Antibody variants against a secreted protein

The target was a secreted protein with this sequence: MKRIGLLIAALAAFHATASSPQAWAESERAMRAACLKASGLKNARVEGDIIHYGDDVGYSALFIGGRYPQPFMKNQPGRELCLYQRATQKAAVQAMEGD

The starting antibody Fv, with heavy chain (HC) and light chain (LC) each numbered sequentially, was: VH: QVQLVQSGAEVKKPGSSVKVSCKASGYTFTDDFISWVRQAPGQGLEYLGIIDPDDGDANYNEKFKGRVTITADKSTSTAYMELSSLRSEDTAVYYCARFNLDEKGIPEGMDVWGQGTMVTVSS VL: DVVMTQSPLSLPVTLGQPASISCRSSQSLKFLGGTTALYWFQQRPGQSPRRLIYKVSNRASGVPDRFSGSGSGTDFTLKISRVEAEDVGVYYCMQLMTPPITFGQGTKLEIK

Predicted structure:
């Protein structure tokens, strides 16, 4: 009992001092939604994993793939970089192709 | 020299249709898009739609979808805009304009404009 | 639709003096390749529109260097360093980032 109780308490205390999995999952869902809402591409979807910067920078990033909606782009595939400011929950996107 | 020459002024009754032509010269007609813009008397500019003359693919301002048809004839280097179910609010000068892209596919806008075609809708 | 708001709508200017026209978009006009899809047109009385500036700050061929464009994001400016009589007309900004293509309301430049 003491050995099991100490392990549970230590694991609980150790996990309690780290960010909760539910808080990260909620933050990542909010980021994906904000980035897709900010996207200028049709049929936009998140590509790859989220890139997190430390709290001293306070941003996360992801890539968006989709198609250009402008008629003169002839439905070409496009990619965007989304930057997400965690403190404000604001997203901004920028097209990556054509450079 | 690049030039877009439009058909002459038209007077139409409500409920009828008008078809305006835009003849291109001085460049390869299929290399650039043709866009259409109108201007009501004393008012600003309003976009109608655009066509790729190479494949005939047209795209329209949703405000006018169902009433506007844009076509191109490669053999005569001529684009056309037809507006149906005319109303008095459609009284305007109708312009065609060449819409070009740079070598990277970035639009340079409407670099050459036709002289305009006055369409008057009155009973 | 992206709303393009110009200010002022009427601009009386003394010959030889500078003029400045503001254009604000309801959303960002940043496009691929680090470009911004903002364009300026001039329409002299009784004439078709003429392209002045493309991609914020690039002068079209034949446009005098007294015309300049600047801005970023959603706020843009057309400047005329010294207004000449031939500059009388209406000036329009245009965006082509988000379909449909939309124009500002126009700014009428007059010599007072």
């Amino acid at each position: 009992m003491k050995r099991i109780g100490l392990l549970i308490a230590a694991l609980a205390a150790f996990h309690a001092t780290a960010s909760s999995p539910q808080a990260w999952a909620e933050s990542e869902r909010a980021m994906r939604a904000a980035c897709l809402k900010a996207s200028g591409l049709k049929n936009a979807r998140v590509e790859g994993d989220i890139i997190h910067y430390g709290d001293d920078v306070g941003y996360s990033a992801l890539f968006i793939g989709g198609r250009y909606p402008q008629p003169f782009m002839k439905n070409q595939p496009g990619r965007e970089l989304c930057l997400y400011q965690r403190a404000t929950q604001k997203a901004a996107v920028q097209a990556m192709e054509g450079d | 020299q690049v030039q877009l020459v439009q058909s002459g002024a038209e007077v139409k009754k409500p409920g009828s249709s008008v078809k305006v032509s835009c003849k291109a010269s001085g460049y390869t007609f299929t290399d650039d898009f043709i866009s259409w813009v109108r201007q009501a008397p004393g008012q600003g500019l309003e976009y109608l739609g655009i066509i790729d003359p190479d494949d005939g693919d047209a795209n329209y301002n949703e405000k006018f979808k169902g009433r506007v048809t844009i076509t191109a004839d490669k053999s005569t280097s001529t684009a056309y805009m037809e507006l149906s179910s005319l109303r008095s609010e459609d009284t305007a000068v109708y312009y065609c304009a060449r819409f070009n892209l740079d070598e990277k596919g970035i639009p340079e806008g409407m670099d050459v404009w036709g002289q305009g075609t006055m369409v008057t809708v009155s009973s | 639709d992206v709303v393009m708001t110009q200010s002022p709508l009427s601009l009386p200017v003394t010959l030889g003096q500078p003029a400045s026209i503001s254009c604000r978009s309801s959303q960002s006009l940043k496009f691929l390749g680090g470009t911004t899809a903002l364009y300026w047109f001039q329409q002299r009385p009784g004439q078709s529109p003429r392209r002045l500036i493309y991609k914020v700050s690039n002068r079209a061929s034949g446009v005098p260097d007294r015309f300049s464009g600047s801005g970023s994001g959603t706020d843009f400016t057309l400047k005329i360093s010294r207004v000449e009589a031939e500059d009388v007309g209406v000036y329009y900004c245009m965006q082509l980032m988000t379909p449909p293509i939309t124009f500002g309301q126009g700014t009428k430049l007059e010599i007072k």

All structures and binding outcomes here were predicted by computer rather than measured.

1. The first variant changed LC glycine 33 to tyrosine in CDR-L1, where the glycine only grazed target Glu97. The modelled interaction got stronger, and this became the current lead. The tyrosine lay against Glu97, suggesting that a long side chain could use surface that glycine scarcely reached.

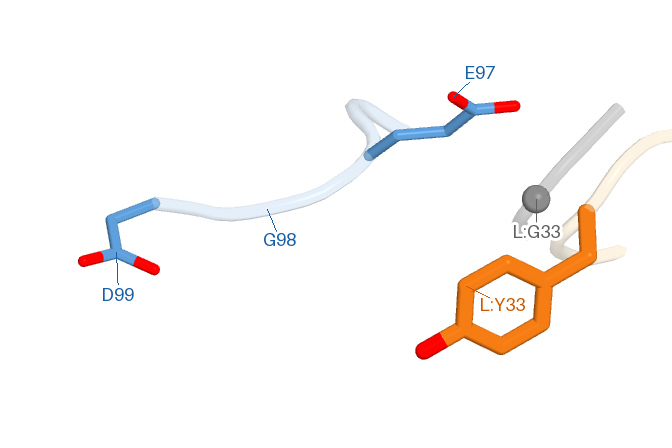
LC glycine 33 to tyrosine near target Glu97, Gly98 and Asp99, with the old residue gray, the new one orange and the target blue. The close-ups each come from a single predicted structure, whose polar contacts are dashed; some don't hold up in repeat predictions, and the text doesn't count them.

2. In the same loop, LC lysine 30, which brushed target Gln94, was swapped to leucine. Computed binding held level, so the current lead stayed. The leucine rested on Gln94, while LC Phe31 gained a backbone hydrogen bond to that residue and a contact with target Tyr68. Why these additions brought no benefit was unclear.

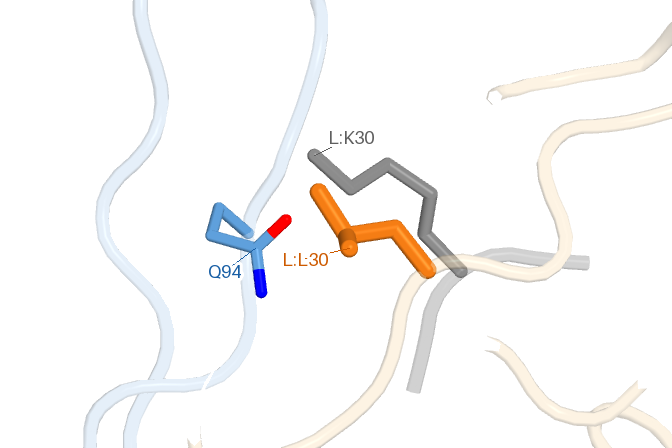
LC lysine 30 to leucine, beside target Gln94.

3. Next came HC proline 107 to aspartate in CDR-H3, where the proline sat against target Phe72. The variant was predicted to bind far worse and was dropped. It could not be placed reliably on the target, leaving its contacts unknown. A charge beside an aromatic ring, or the loss of proline's rigidity, may have been responsible.

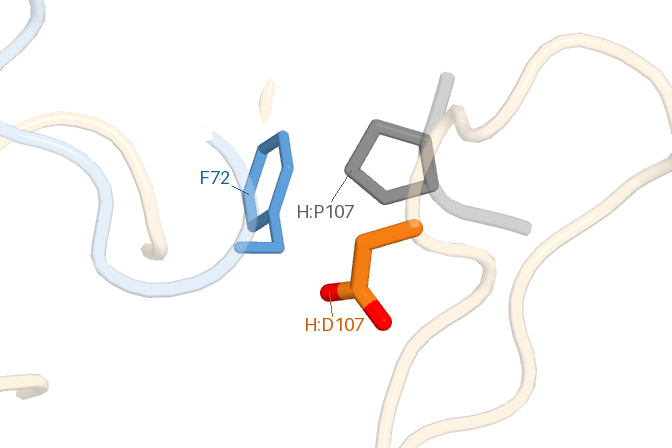
HC proline 107 to aspartate, with target Phe72.

4. Another CDR-H3 residue touching target Phe72 was changed, HC phenylalanine 99 to tryptophan. The swap was predicted to be tolerated, without displacing the current lead. The larger ring still met Phe72, but HC Leu101 lost its contact there, while LC Phe31 reached target Tyr68. Gain and loss perhaps cancelled.

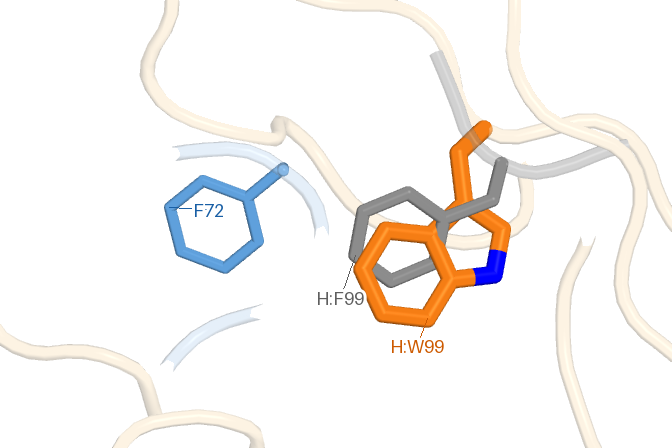
HC phenylalanine 99 to tryptophan, with target Phe72.

5. In CDR-L3, LC isoleucine 101, which had no consistent contact with the target, was changed to phenylalanine. Computed binding went up, making this the current lead. The new ring pressed against Pro71 and Phe72 in a helical stretch of the target, probably filling a nonpolar space that the shorter isoleucine left open.

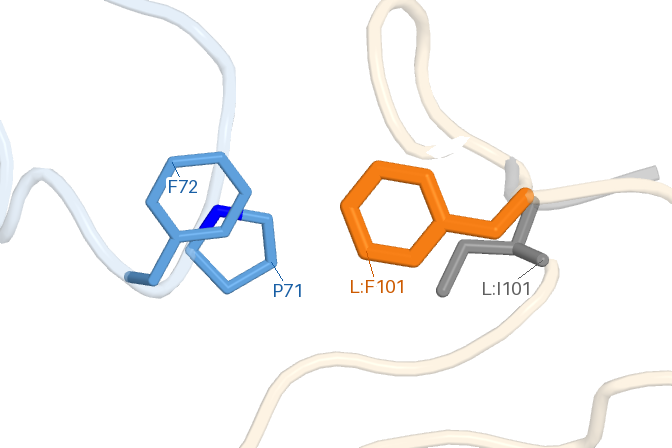
LC isoleucine 101 to phenylalanine, near target Pro71 and Phe72.

6. The swap of HC asparagine 59 to tyrosine altered a CDR-H2 residue lying against target Pro71. The modelled interaction was about as strong as before, and the asparagine was retained. Tyrosine also touched Pro71, and LC Leu32 picked up target Glu97. Apparently the smaller side chain already covered the proline adequately.

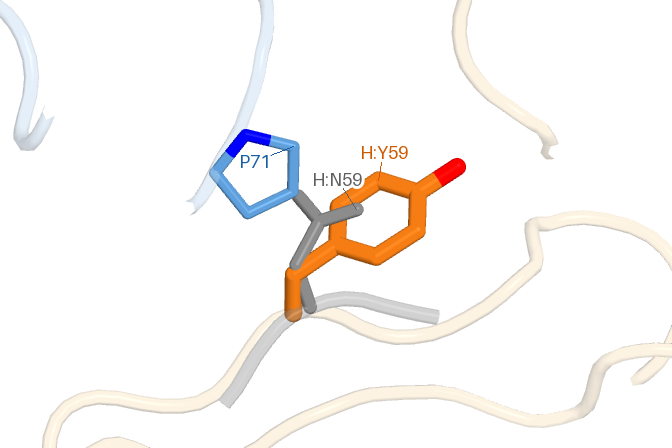
HC asparagine 59 to tyrosine, beside target Pro71.

7. Changing LC phenylalanine 101 to tyrosine added a hydroxyl to the ring that contacted target Pro71 and Phe72. This variant was expected to be a much weaker binder, so phenylalanine stayed. The tyrosine kept Pro71 but lost Phe72. A polar group is costly to bury without a partner, and here it may have forced the ring out of position.

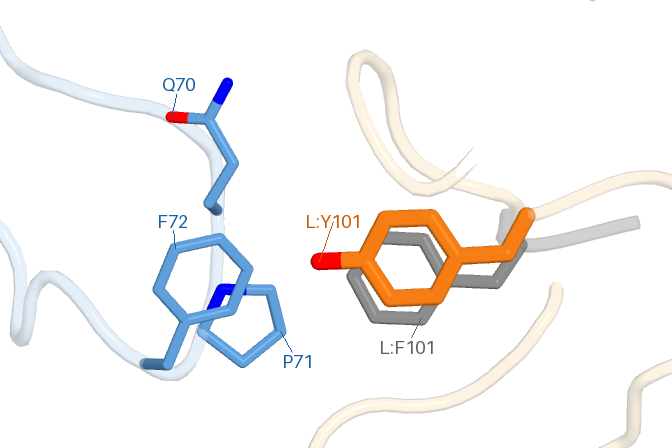
LC phenylalanine 101 to tyrosine, with target Gln70, Pro71 and Phe72.

8. Back in CDR-L1, LC tyrosine 33, resting on target Glu97, was swapped to arginine. Computed binding hardly moved, and the current lead kept its tyrosine. Arginine formed a salt bridge and a backbone hydrogen bond with Glu97, which LC Leu32 now touched too, while LC Pro99 lost target Gln70. Reaching Glu97 seemed to matter more than the chemistry used to engage it.

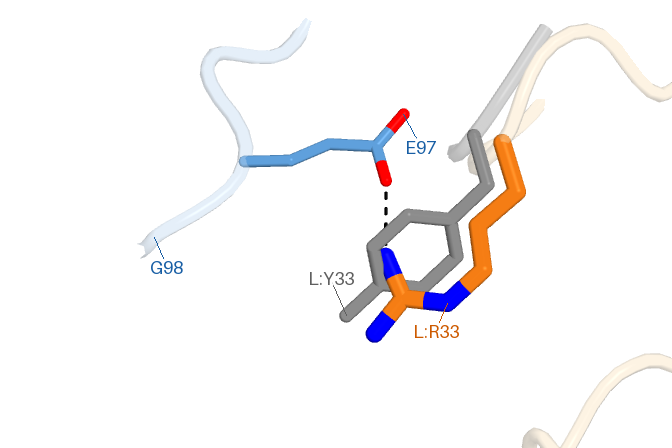
LC tyrosine 33 to arginine, near target Glu97 and Gly98.

9. Its neighbour, LC leucine 32, leaned on target Tyr68 and was changed to serine. The swap was predicted to be severely damaging and was not kept. Serine made a hydrogen bond to Tyr68, and LC Pro99 lost contact with target Gln70. A small polar group, competing with water, was probably a poor substitute for leucine's hydrophobic surface.

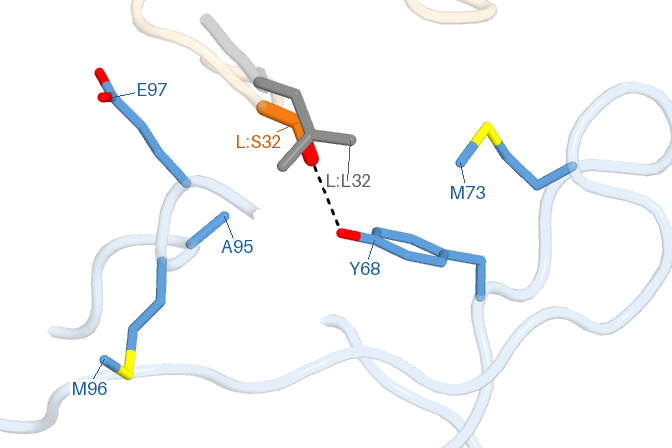
LC leucine 32 to serine, among target Tyr68, Met73, Ala95, Met96 and Glu97.

10. The next variant took LC alanine 37 to leucine, at a CDR-L1 position without any lasting target contact. It was predicted to bind better and became the current lead. The leucine only skimmed target Phe72, while LC Leu32 gained target Met96 and LC Phe31 lost target Gln70. With so little direct contact, the benefit may have come from a shift in how the loop sat.

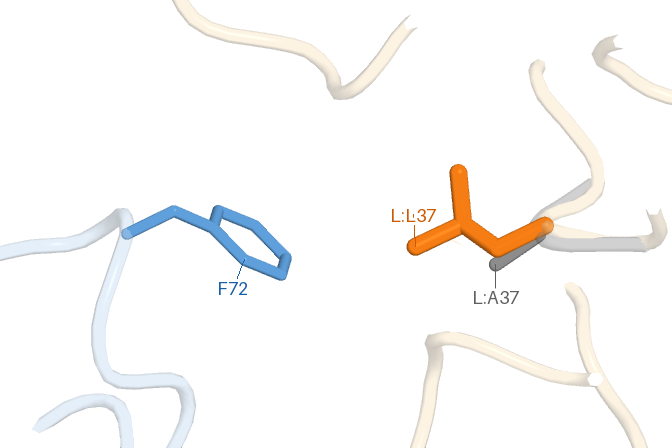
LC alanine 37 to leucine, with target Phe72.

11. In CDR-H3, HC glycine 105, in glancing contact with target Phe72 and Met73, was swapped to glutamate. The modelled interaction stayed much the same, and the swap was left behind. Glutamate formed a hydrogen bond to target Gln76, which perhaps only repaid the cost of drawing a charged group partly out of water.

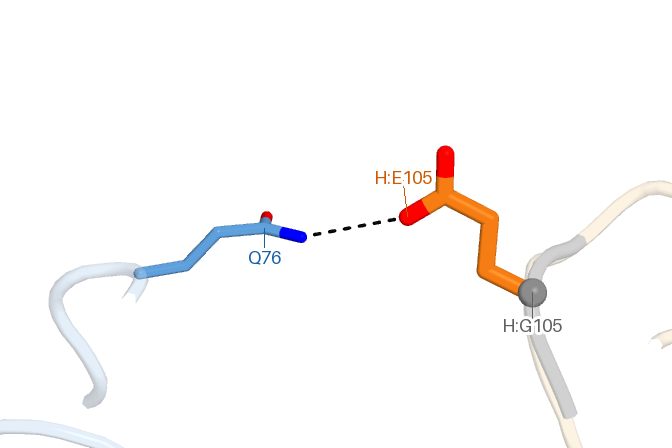
HC glycine 105 to glutamate, near target Gln76.

12. Swapping HC phenylalanine 33 to serine removed a CDR-H1 ring that lay against target Phe72 and Lys74. The variant was expected to bind about equally well, and the current lead stood. Serine made no persistent contact with the target, so the contacts did not explain the result. The ring may have contributed little despite its position.

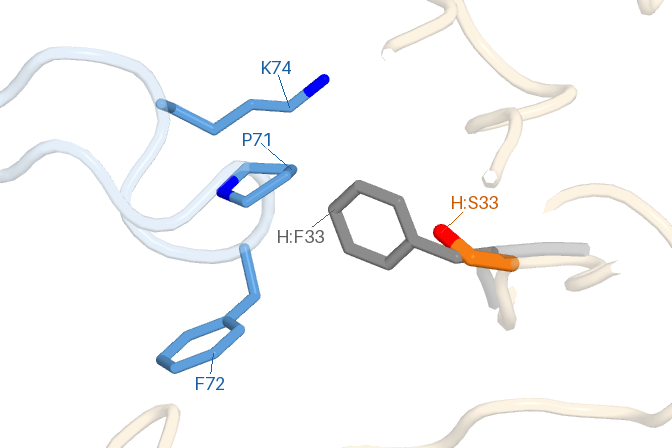
HC phenylalanine 33 to serine, with target Pro71, Phe72 and Lys74.

13. HC leucine 101, one of the CDR-H3 residues against target Phe72, was changed to methionine. This was predicted to be neutral, and leucine remained. Methionine preserved the contact, suggesting that another nonpolar side chain of similar size could do the same job.

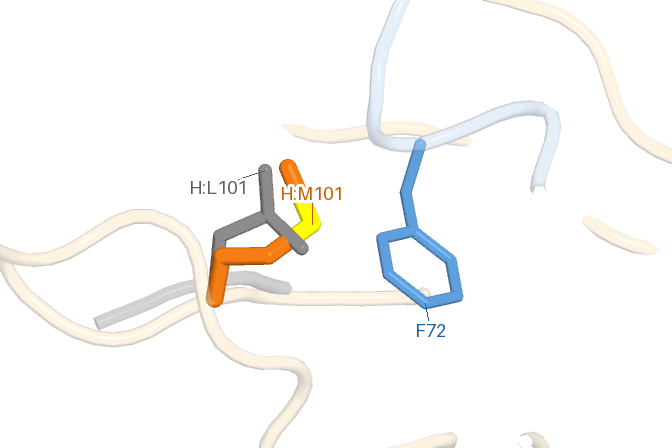
HC leucine 101 to methionine, beside target Phe72.

14. The swap of HC aspartate 52 to glutamate lengthened a CDR-H2 side chain that formed a salt bridge with target Lys74. Computed binding was essentially unchanged, so the current lead carried on. Glutamate kept the bridge and also lay along the lysine, but HC Asp55 and Asp57 lost their own bridges to it. Closer contact from one acid may have offset the loss of the others.

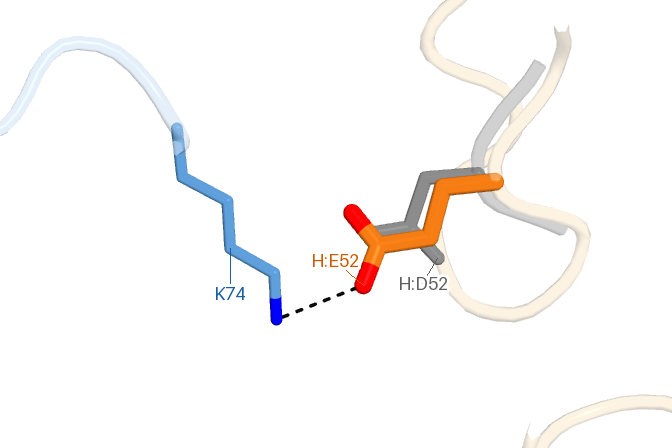
HC aspartate 52 to glutamate, with target Lys74.

15. In CDR-L1, LC phenylalanine 31, nestled against target Tyr68, Phe72 and Met73, was swapped to leucine. The modelled interaction got much weaker, and the variant was set aside. Leucine touched only Tyr68, and neighbouring LC Leu32 lost target Ala95 and Met96. The broad ring probably both spanned this patch and held the loop in place, which hydrophobicity alone could not do.

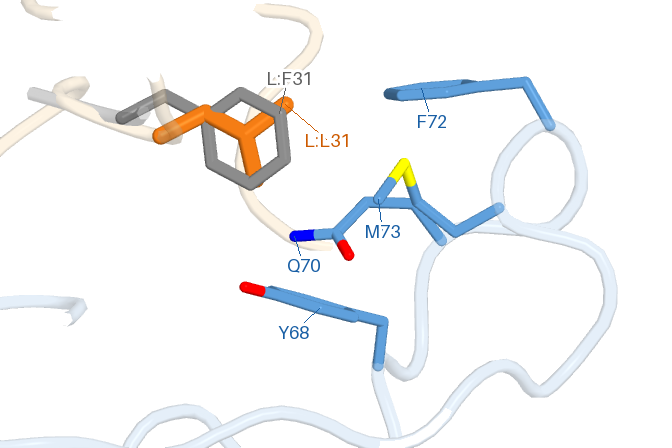
LC phenylalanine 31 to leucine, among target Tyr68, Gln70, Phe72 and Met73.

16. LC methionine 97 in CDR-L3, which made a backbone hydrogen bond to target Gln70, was changed to phenylalanine. The variant was predicted to bind about as well as the current lead and was not adopted. The bond survived, presumably because a backbone interaction depended little on the side chain.

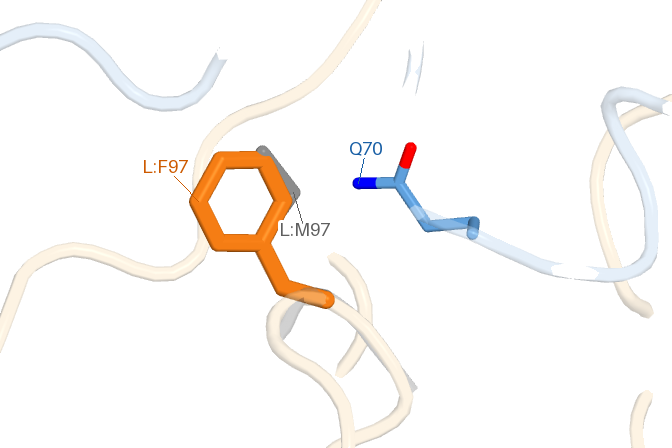
LC methionine 97 to phenylalanine, near target Gln70.

The best design overall combined three LC swaps: glycine 33 to tyrosine, alanine 37 to leucine and isoleucine 101 to phenylalanine. It was expected to be a far stronger binder than the start, although its interface was modelled with only moderate confidence.

Its sequence was: VH: QVQLVQSGAEVKKPGSSVKVSCKASGYTFTDDFISWVRQAPGQGLEYLGIIDPDDGDANYNEKFKGRVTITADKSTSTAYMELSSLRSEDTAVYYCARFNLDEKGIPEGMDVWGQGTMVTVSS VL: DVVMTQSPLSLPVTLGQPASISCRSSQSLKFLYGTTLLYWFQQRPGQSPRRLIYKVSNRASGVPDRFSGSGSGTDFTLKISRVEAEDVGVYYCMQLMTPPFTFGQGTKLEIK

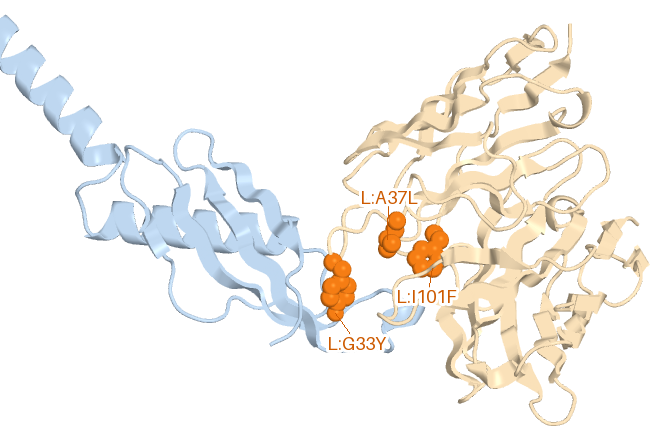
The whole final complex, with the target pale blue, the binder pale orange and side chains that differ from the start as orange spheres.

Taken together, the predictions favored a nonpolar enclosure around target Pro71, Phe72 and Met73, extending to Tyr68. Its most demanding positions called for phenylalanine at LC 31 and LC 101, a hydrophobic side chain such as leucine at LC 32, and proline at HC 107. Leucine was preferred over alanine at LC 37, and a long side chain at LC 33, either tyrosine or arginine, served to reach target Glu97.

Acidic HC residues in CDR-H2 paired with target Lys74 in more than one arrangement. The swaps tried at HC 33, 59, 99, 101 and 105 and at LC 30 and 97 left computed binding about level, even when they added hydrogen bonds. What the predictions argued against was shrinking the ring at LC 31, or bringing polarity into the enclosure, whether as a hydroxyl at LC 32 or LC 101 or as a charge at HC 107.